Editing a minibinder against an L,D-TPase domain

The target is an L,D-TPase catalytic domain-containing protein from Rhodobacterales.

Target sequence: MRLTTRGLFAHGRNLPCTIGRGGITADKREGDGATPAGHHRIAGMFHRADRLRAPAPWSRPIGPRDLWSDDPRATDYNSAVRAPYGFSAERLWRADPVYDVVIVLDWNLAAPVAGRGSAIFLHAWRRRGAATEGCIALSRGDLLWLATRVQPGDVLRVDQLAGRSPKMAEPTRT

Starting binder, the first working design: NDEFVKVIREAQEIYQKIRELKASPDSDKKEIKRLRDELRALIDKLSKKDGNKKLARFLKSMYLNQ

Co-folded model of the target and the binder:
Amino acid sequence: MRLTTRGLFAHGRNLPCTIGRGGITADKREGDGATPAGHHRIAGMFHRADRLRAPAPWSRPIGPRDLWSDDPRATDYNSAVRAPYGFSAERLWRADPVYDVVIVLDWNLAAPVAGRGSAIFLHAWRRRGAATEGCIALSRGDLLWLATRVQPGDVLRVDQLAGRSPKMAEPTRT
Amino acid sequence: NDEFVKVIREAQEIYQKIRELKASPDSDKKEIKRLRDELRALIDKLSKKDGNKKLARFLKSMYLNQ
């Protein structure tokens, strides 16, 4: 599948999406708000098992204590961790539906380098056109459709030219 | 690179079998335990190699520490 100027092209469909507020970069850094260019592989999936059935049998349920470590000083930087946790982390258990399904891309995952940013997710947007801090956001319906069709190791290609679309690069606030 | 994808697919296949057994009305608790032990052994073996400790930690967090 491939990120284009019109959205995420996957399985013969063009899925409208938003990306990082910083557009696409070949040189992603922590806090730049950009979506990294390159070939990204699907490495995992999470779902809110209290809200929906697993989109795929290999999807992992999210519990109330599940966090994602985003602190580059932590030895478990850029991985799933559990509360209580002594470093900076993002809650995966959210009140909103943004993380009802999360597809994990392999950015900075296997051999994390501090300062290159935490993982890039595919997730639902808070609202249409809302930018991210680097993740790729879709409508909830399109994300669910995609989540039933992807496999571990599937490639998502992000080219630098695709990320400068006004629709994808100039979102409303998230 | 190919080793990263291979190890993730292996871990997810074992996890998928565990979830399939847990979804069955007649879930086989002994087979579930055997599969969890197999998954732990895969991750432990991976963690002993330099450069793979963080991947092993990711897989453990995803599939064992629940």

Nothing here was tested at the bench: the structures and all effects on binding are computed predictions.

Round 1. What does M62L, in the binder's helix 3, do? Result: it comes out behind in the prediction and is dropped. M62 lies against the target's F46 and R60, and its backbone hydrogen-bonds to R60. With leucine, the model finds no reliable placement for the binder. A shorter, branched side chain may fit less readily than flexible methionine in this version of the interface.

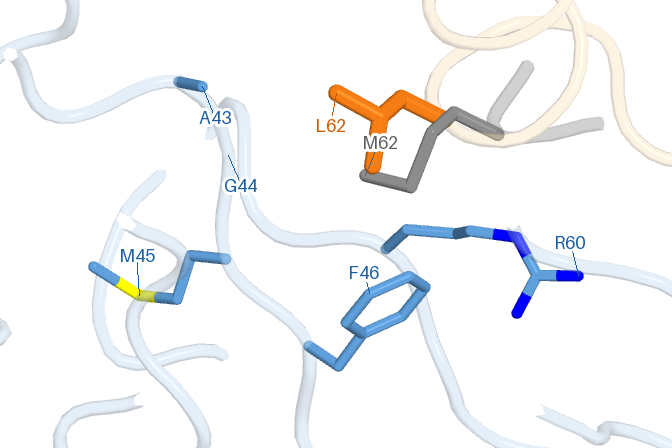
M62L near the target's F46 and R60, with the old side chain gray, the new one orange and target residues blue. Each close-up shows one of several predicted models, with close polar atoms joined by dashes; a bond that most other predictions lack is treated as absent in the text.

Round 2. How do R57K and S61E, both in helix 3, fare together? Result: the pair ranks lower and is set aside. R57 hydrogen-bonds to the backbone of the target's T75 and rests on D76, whereas lysine only grazes D76. Glutamate at 61 stays against the target's A80 but loses serine's hydrogen bond to its backbone. New bonds, from the E61 backbone to the target's R60 and from the binder's K54 to the T75 backbone, apparently do not compensate.

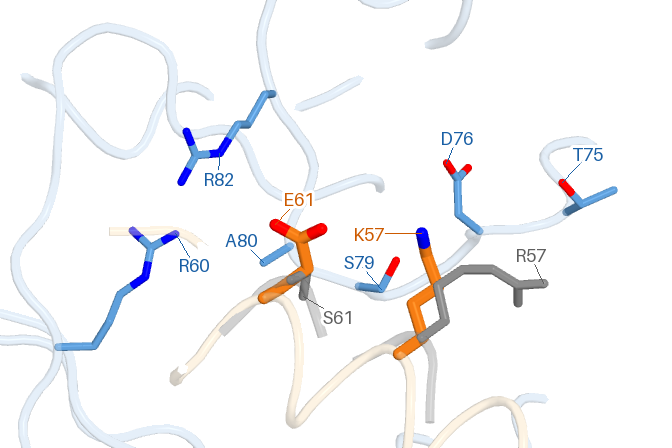
R57K and S61E with the target's R60, T75, D76 and A80.

Round 3. What happens with I8D, in helix 1? Result: it falls far behind in the prediction. I8 covers A43, a small nonpolar residue on a target strand, and the aspartate variant has no dependable binding mode. Burying a charge against a methyl group, with nothing to replace the surrounding water, is probably costly. I8 stays.

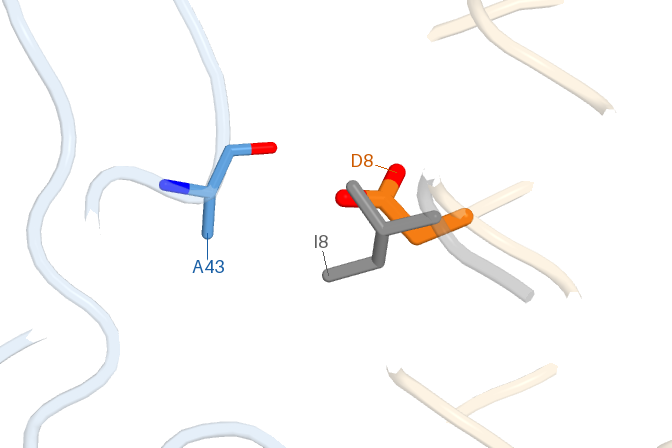
I8D beside the target's A43, with the variant overlaid on the earlier design's pose.

Round 4. What comes of combining F4L and Y15F in helix 1? Result: the variant ranks far lower, and neither edit is kept. F4 sits against the target's D106 and A110, and Y15 against its W58 and R60. One edit removes a ring and the other a hydroxyl. The resulting complex is too uncertain to interpret, and this round cannot separate their effects.

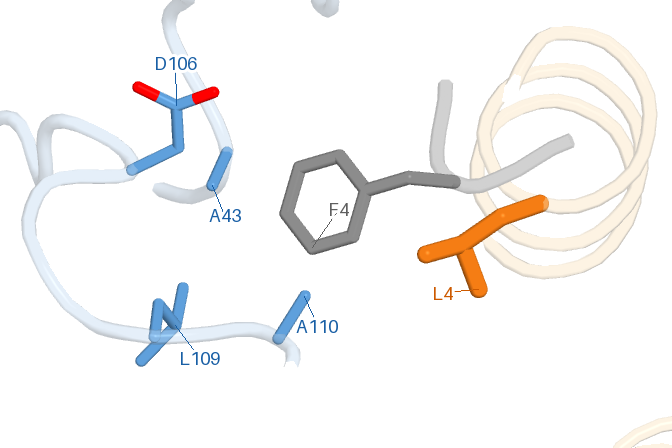
F4L near the target's D106, L109 and A110, overlaid on the earlier design's pose.

Round 5. How does N1W, at the binder's N-terminus, compare? Result: the prediction puts it far behind, so N1 remains. N1 hydrogen-bonds to the target's R41 through its backbone, which tryptophan could do in principle, yet the model cannot place the variant with confidence. Bulk may be a problem, but the contacts do not explain so large a drop.

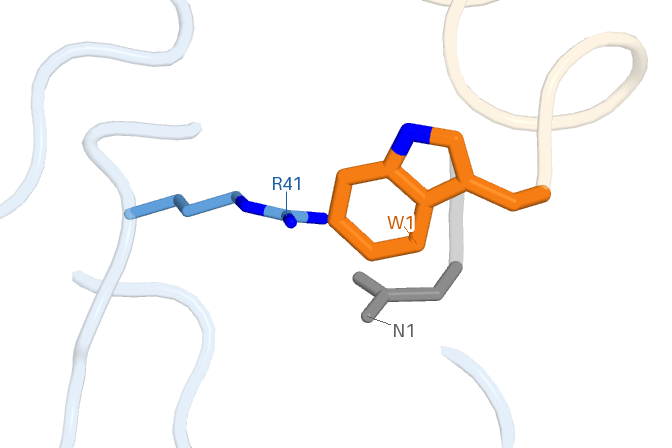
N1W beside the target's R41, overlaid on the earlier design's pose.

Round 6. What about R9M in helix 1 with N65D near the C-terminus? Result: together they rank lower and are discarded. R9 donates a hydrogen bond to the backbone of the target's P152, while methionine can only lean on that proline. Residue 65 just brushes the target's R60 and R82 in either form. The lost bond is the likelier cause, even though the binder's R19 now reaches the target's P61, and its K54 bonds to the T75 backbone.

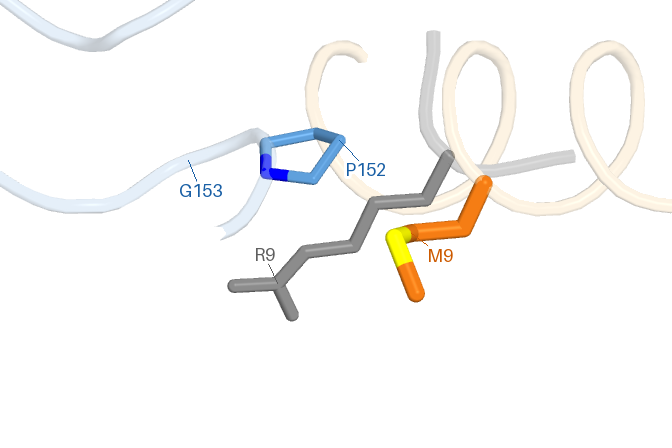
R9M with the target's P152 and G153.

Round 7. What does F4Y do in helix 1? Result: it ranks about level, and the working design is unchanged. Tyrosine rests on the target's D106 and A110 just as phenylalanine does. There seems to be room for the hydroxyl, but it makes no new bond in this model.

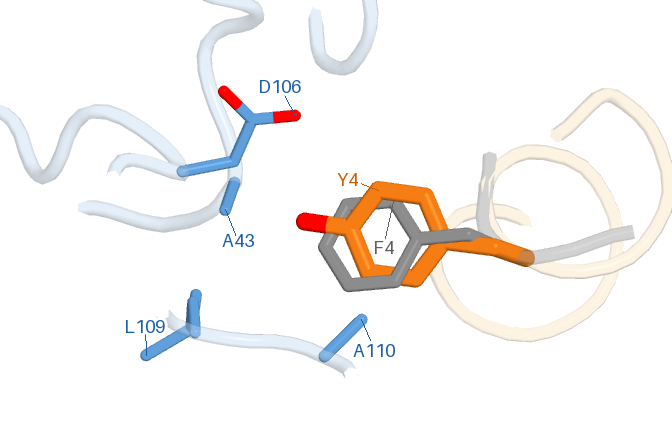
F4Y with the target's D106, L109 and A110.

Round 8. How does K54H, in helix 3, fare? Result: it comes out far ahead in the prediction and enters the working design. Like lysine, histidine lies against P112 in a target loop, and elsewhere the binder's R19 settles onto the target's P61. These contacts explain little of so large a gain. A compact, mostly neutral ring may suit the proline better than a long, charged chain.

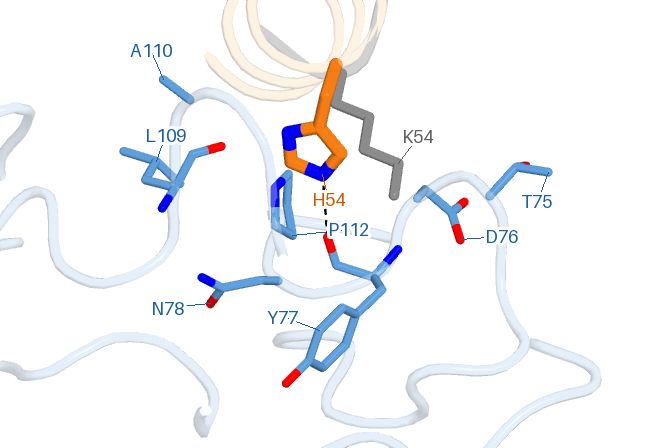
K54H with the target's Y77, L109 and P112.

Round 9. What follows from R19Y in helix 1 plus Y63L in helix 3? Result: the pair ranks far lower and is not kept. R19 lies on the target's P61, while Y63 only skims its A43, G44, W58 and R60. No trustworthy complex emerges for the variant. Tyrosine may be too rigid at 19, or Y63 may help support the binder's own fold, but neither edit is tested alone.

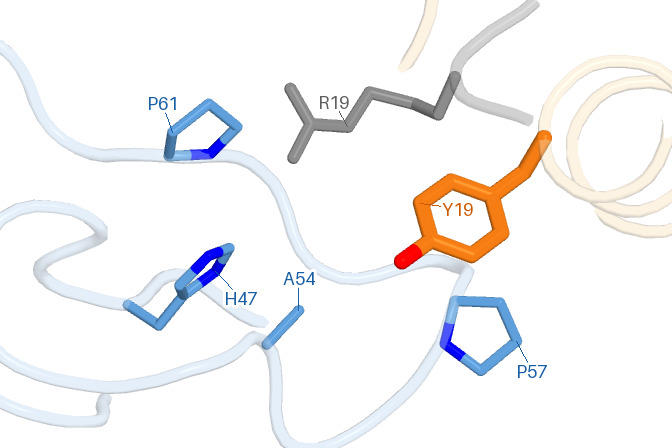
R19Y with the target's H47, P57 and P61.

Round 10. Where do V5Q in helix 1 and the C-terminal Q66D leave the design? Result: behind in the prediction, so both are dropped. V5 nestles against the target's R41 and G153. Glutamine keeps the R41 contact and hydrogen-bonds to the G153 backbone. Residue 66 goes from grazing the target's R60 and R82 to resting on R60. Nothing here clearly accounts for the decline, though a new hydrogen bond need not repay the cost of taking polar groups out of water.

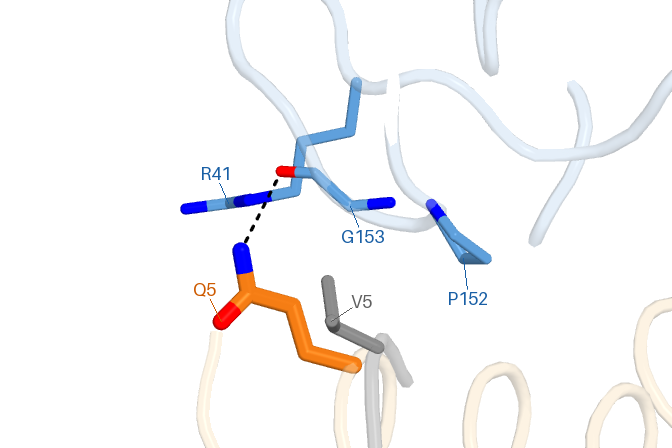
V5Q with the target's R41, P152 and G153.

Round 11. What do I8L in helix 1 and F58Y in helix 3 do together? Result: they rank higher, and both join the working design. Leucine still covers the target's A43 and also reaches P152. Tyrosine keeps phenylalanine's contacts with the target's W68 and L109, and adds both packing on A43 and a hydrogen bond to its backbone.

The binder's other residues adjust: Q12 gives up its own bond to the A43 backbone, F4 leaves D106 and A110, and L55 meets L109 and A110. A ring that fills a nonpolar site while satisfying a backbone group is a plausible benefit, but the credit belongs to the pair.

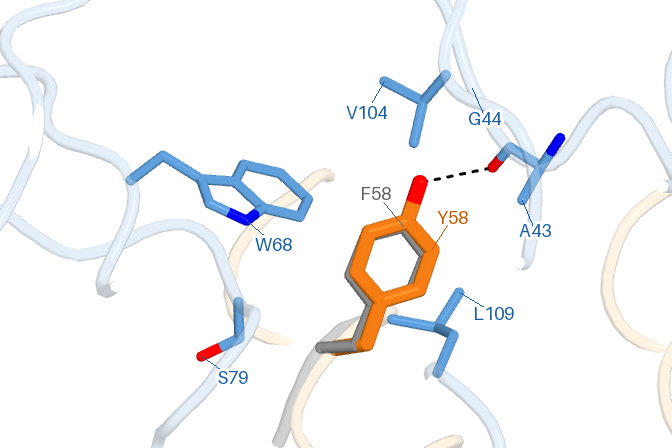
F58Y with the target's A43, W68 and L109.

Round 12. How do H54R and M62L, both in helix 3, compare? Result: the prediction places them behind, and neither is adopted. In the current working design, H54 lies on the target's P112 and hydrogen-bonds to the backbones of Y77 and L109. Arginine keeps P112 and Y77, adds bonds to N78 and S79 and touches A110, but loses the L109 bond. Leucine at 62 retains the target's F46 and the backbone bond to R60, though not the packing on R60. The binder's R57 also slips off D76. Either edit could be responsible.

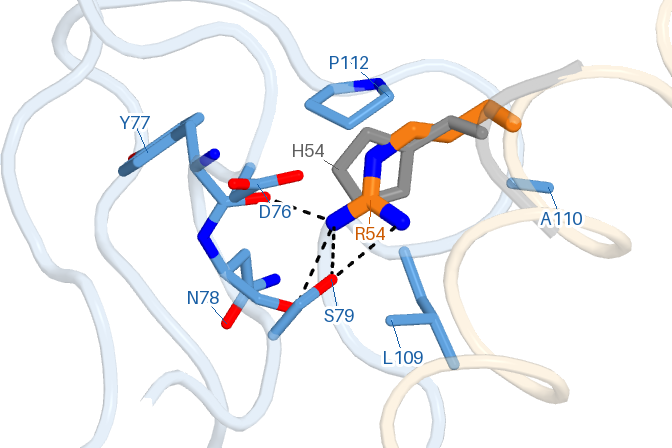
H54R with the target's Y77, N78, S79, L109 and P112.

Round 13. What does H54K do on its own? Result: it ranks lower, so histidine stays. Lysine still touches the target's P112, but trades the backbone bonds to Y77 and L109 for one to T75. Together with round 8, this suggests that histidine's ring has the size and geometry to bridge these two stretches of the target.

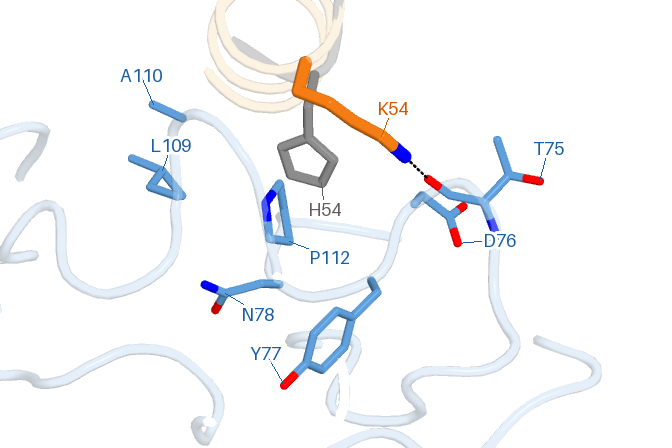
H54K with the target's T75, Y77, L109 and P112.

Round 14. What happens when H54R is paired with S61R in helix 3? Result: the variant lands far behind in the prediction and is dropped. R54 touches the target's P112 and bonds to the Y77 and N78 backbones, again missing L109. R61 keeps serine's bond to the A80 backbone and forms a salt bridge with the target's D76, which the binder's R57 no longer touches. Arginines at 54, 57 and 61 may crowd and repel one another along this face of the helix.

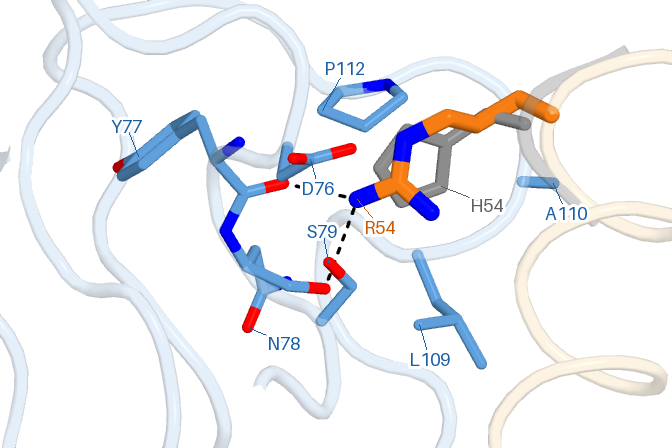
H54R with the target's D76, Y77, N78, L109 and P112.

Round 15. How does Y15F fare alone in helix 1? Result: its rank is essentially unchanged, and Y15 is retained. Tyrosine now rests on the target's R60. Phenylalanine touches both R60 and W58, and the binder's Y58 gains contact with S79. The hydroxyl appears dispensable. That casts suspicion on F4L in round 4, although the surrounding design has since changed.

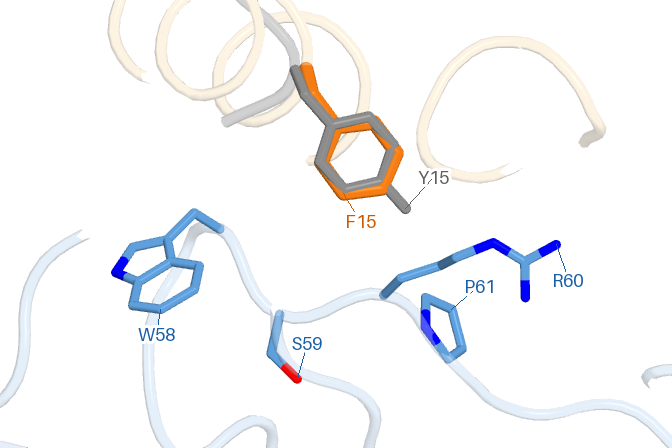
Y15F with the target's W58 and R60.

Round 16. What about Q16A in helix 1 with S61R in helix 3? Result: the prediction is about even, and the working design stands. Alanine touches the target's P57 as glutamine does. R61 lies on A80 and bonds to R60 through its own backbone, but loses serine's bond to the A80 backbone. It again forms a salt bridge with the target's D76 as the binder's R57 loses that contact, so the gains and losses may cancel. This hints that round 14's drop owes more to H54R, or to the combination, than to S61R alone.

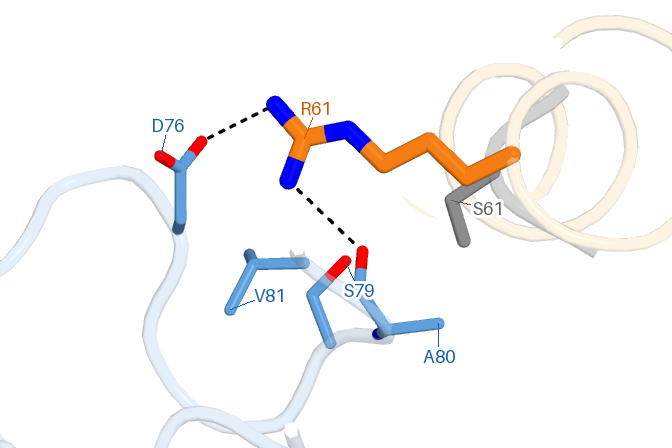
S61R with the target's D76, S79 and A80.

Round 17. What do F4Y in helix 1 and M62L in helix 3 do as a pair? Result: they come out ahead in the prediction, and both are carried forward. F4 has been resting on the target's A43, whereas tyrosine lies against R41 and D106 and hydrogen-bonds to D106. Leucine preserves methionine's contacts with the target's F46 and R60. The binder's R9 gains a salt bridge to D154, Q16 reaches W58 and Y58 reaches S79, while L8 leaves P152 and L55 leaves L109.

The D106 bond is an appealing explanation, but it is not isolated. In the starting design, F4Y was neutral and M62L ranked lower, so their value seems to depend on each other or on the edits kept since.

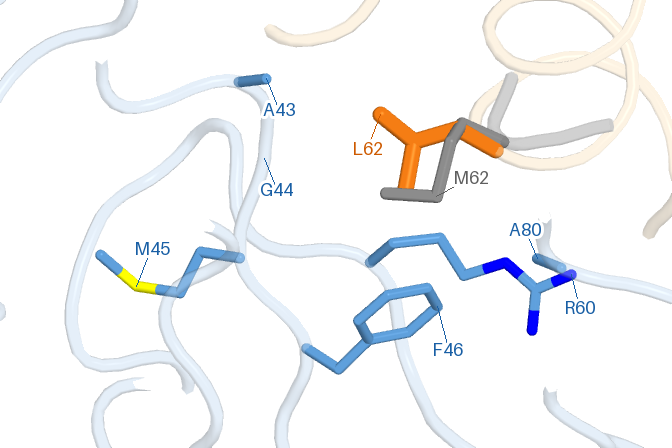
M62L with the target's A43, F46 and R60.

Round 18. How does S61I, in helix 3, compare? Result: it ranks about the same, and serine stays. Isoleucine keeps the packing on the target's A80 and the backbone bond to R60, but has no hydroxyl for the A80 backbone. Among other shifts, the binder's H54 meets S79, Y58 moves from S79 to A80, N65 bonds to R82 and V5 leaves G153. These changes may offset the missing hydrogen bond.

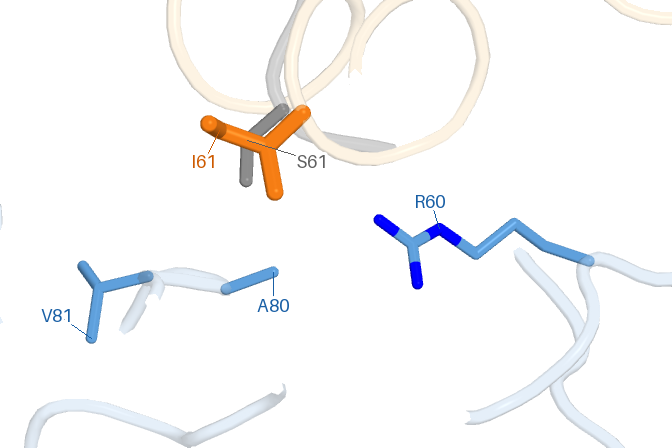
S61I with the target's R60, A80 and V81.

Round 19. What does Q12A do in helix 1? Result: it ranks higher and becomes part of the working design. Q12 lies against the target's W58 and P152, having lost its bond to the A43 backbone in round 11. Alanine keeps the W58 contact, and the binder's R9 now rests on P152. The gain may come from removing a polar group that no longer has a partner, and from alanine's preference for helices.

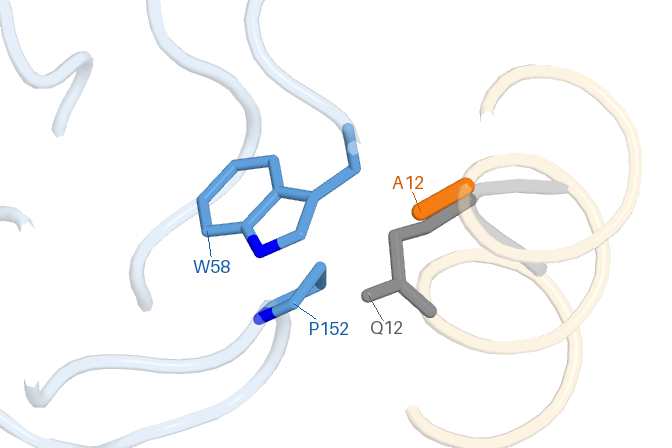
Q12A with the target's W58 and P152.

The best design overall carries F4Y, I8L, Q12A, K54H, F58Y and M62L. It ranks far higher than the start, and its interface is predicted with confidence.

Final sequence: NDEYVKVLREAAEIYQKIRELKASPDSDKKEIKRLRDELRALIDKLSKKDGNKHLARYLKSLYLNQ

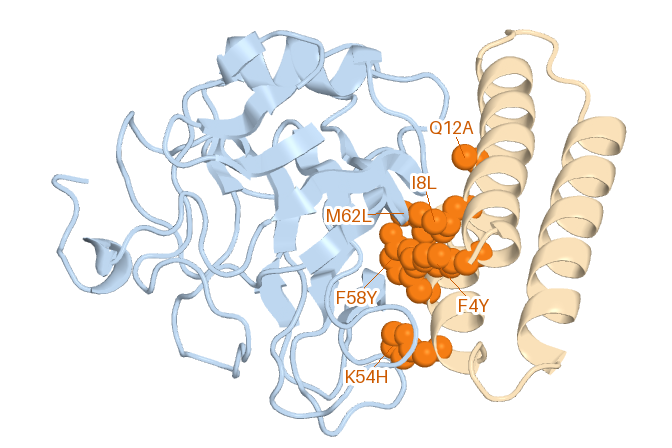
The whole final complex, with the target pale blue, the binder pale orange and side chains that differ from the start as orange spheres.

What does this target want from a binder? The predictions favor two helices that cover nonpolar patches and hydrogen-bond to exposed backbone. On binder helix 1, they favor a nonpolar residue at 8 over the target's A43, tyrosine at 4 toward D106, valine at 5 against R41 and G153, and arginine at 9 for P152 and D154. Beside the target's W58, they favor a small residue at 12 and accept either tyrosine or phenylalanine at 15.

On binder helix 3, the clearest predicted preference is histidine at 54, bridging the target's Y77 and L109 beside P112. The best design also has arginine at 57 for T75 and D76, tyrosine at 58 among A43, W68 and L109, and a nonpolar side chain at 62 against F46 and R60. Position 61 appears more tolerant.

The predictions argue against aspartate at 8, tryptophan at 1 and long, positive side chains at 54. Replacing R9, R19, R57 or Y63, or removing the ring at 4, also looks risky, though those edits were only tried in pairs.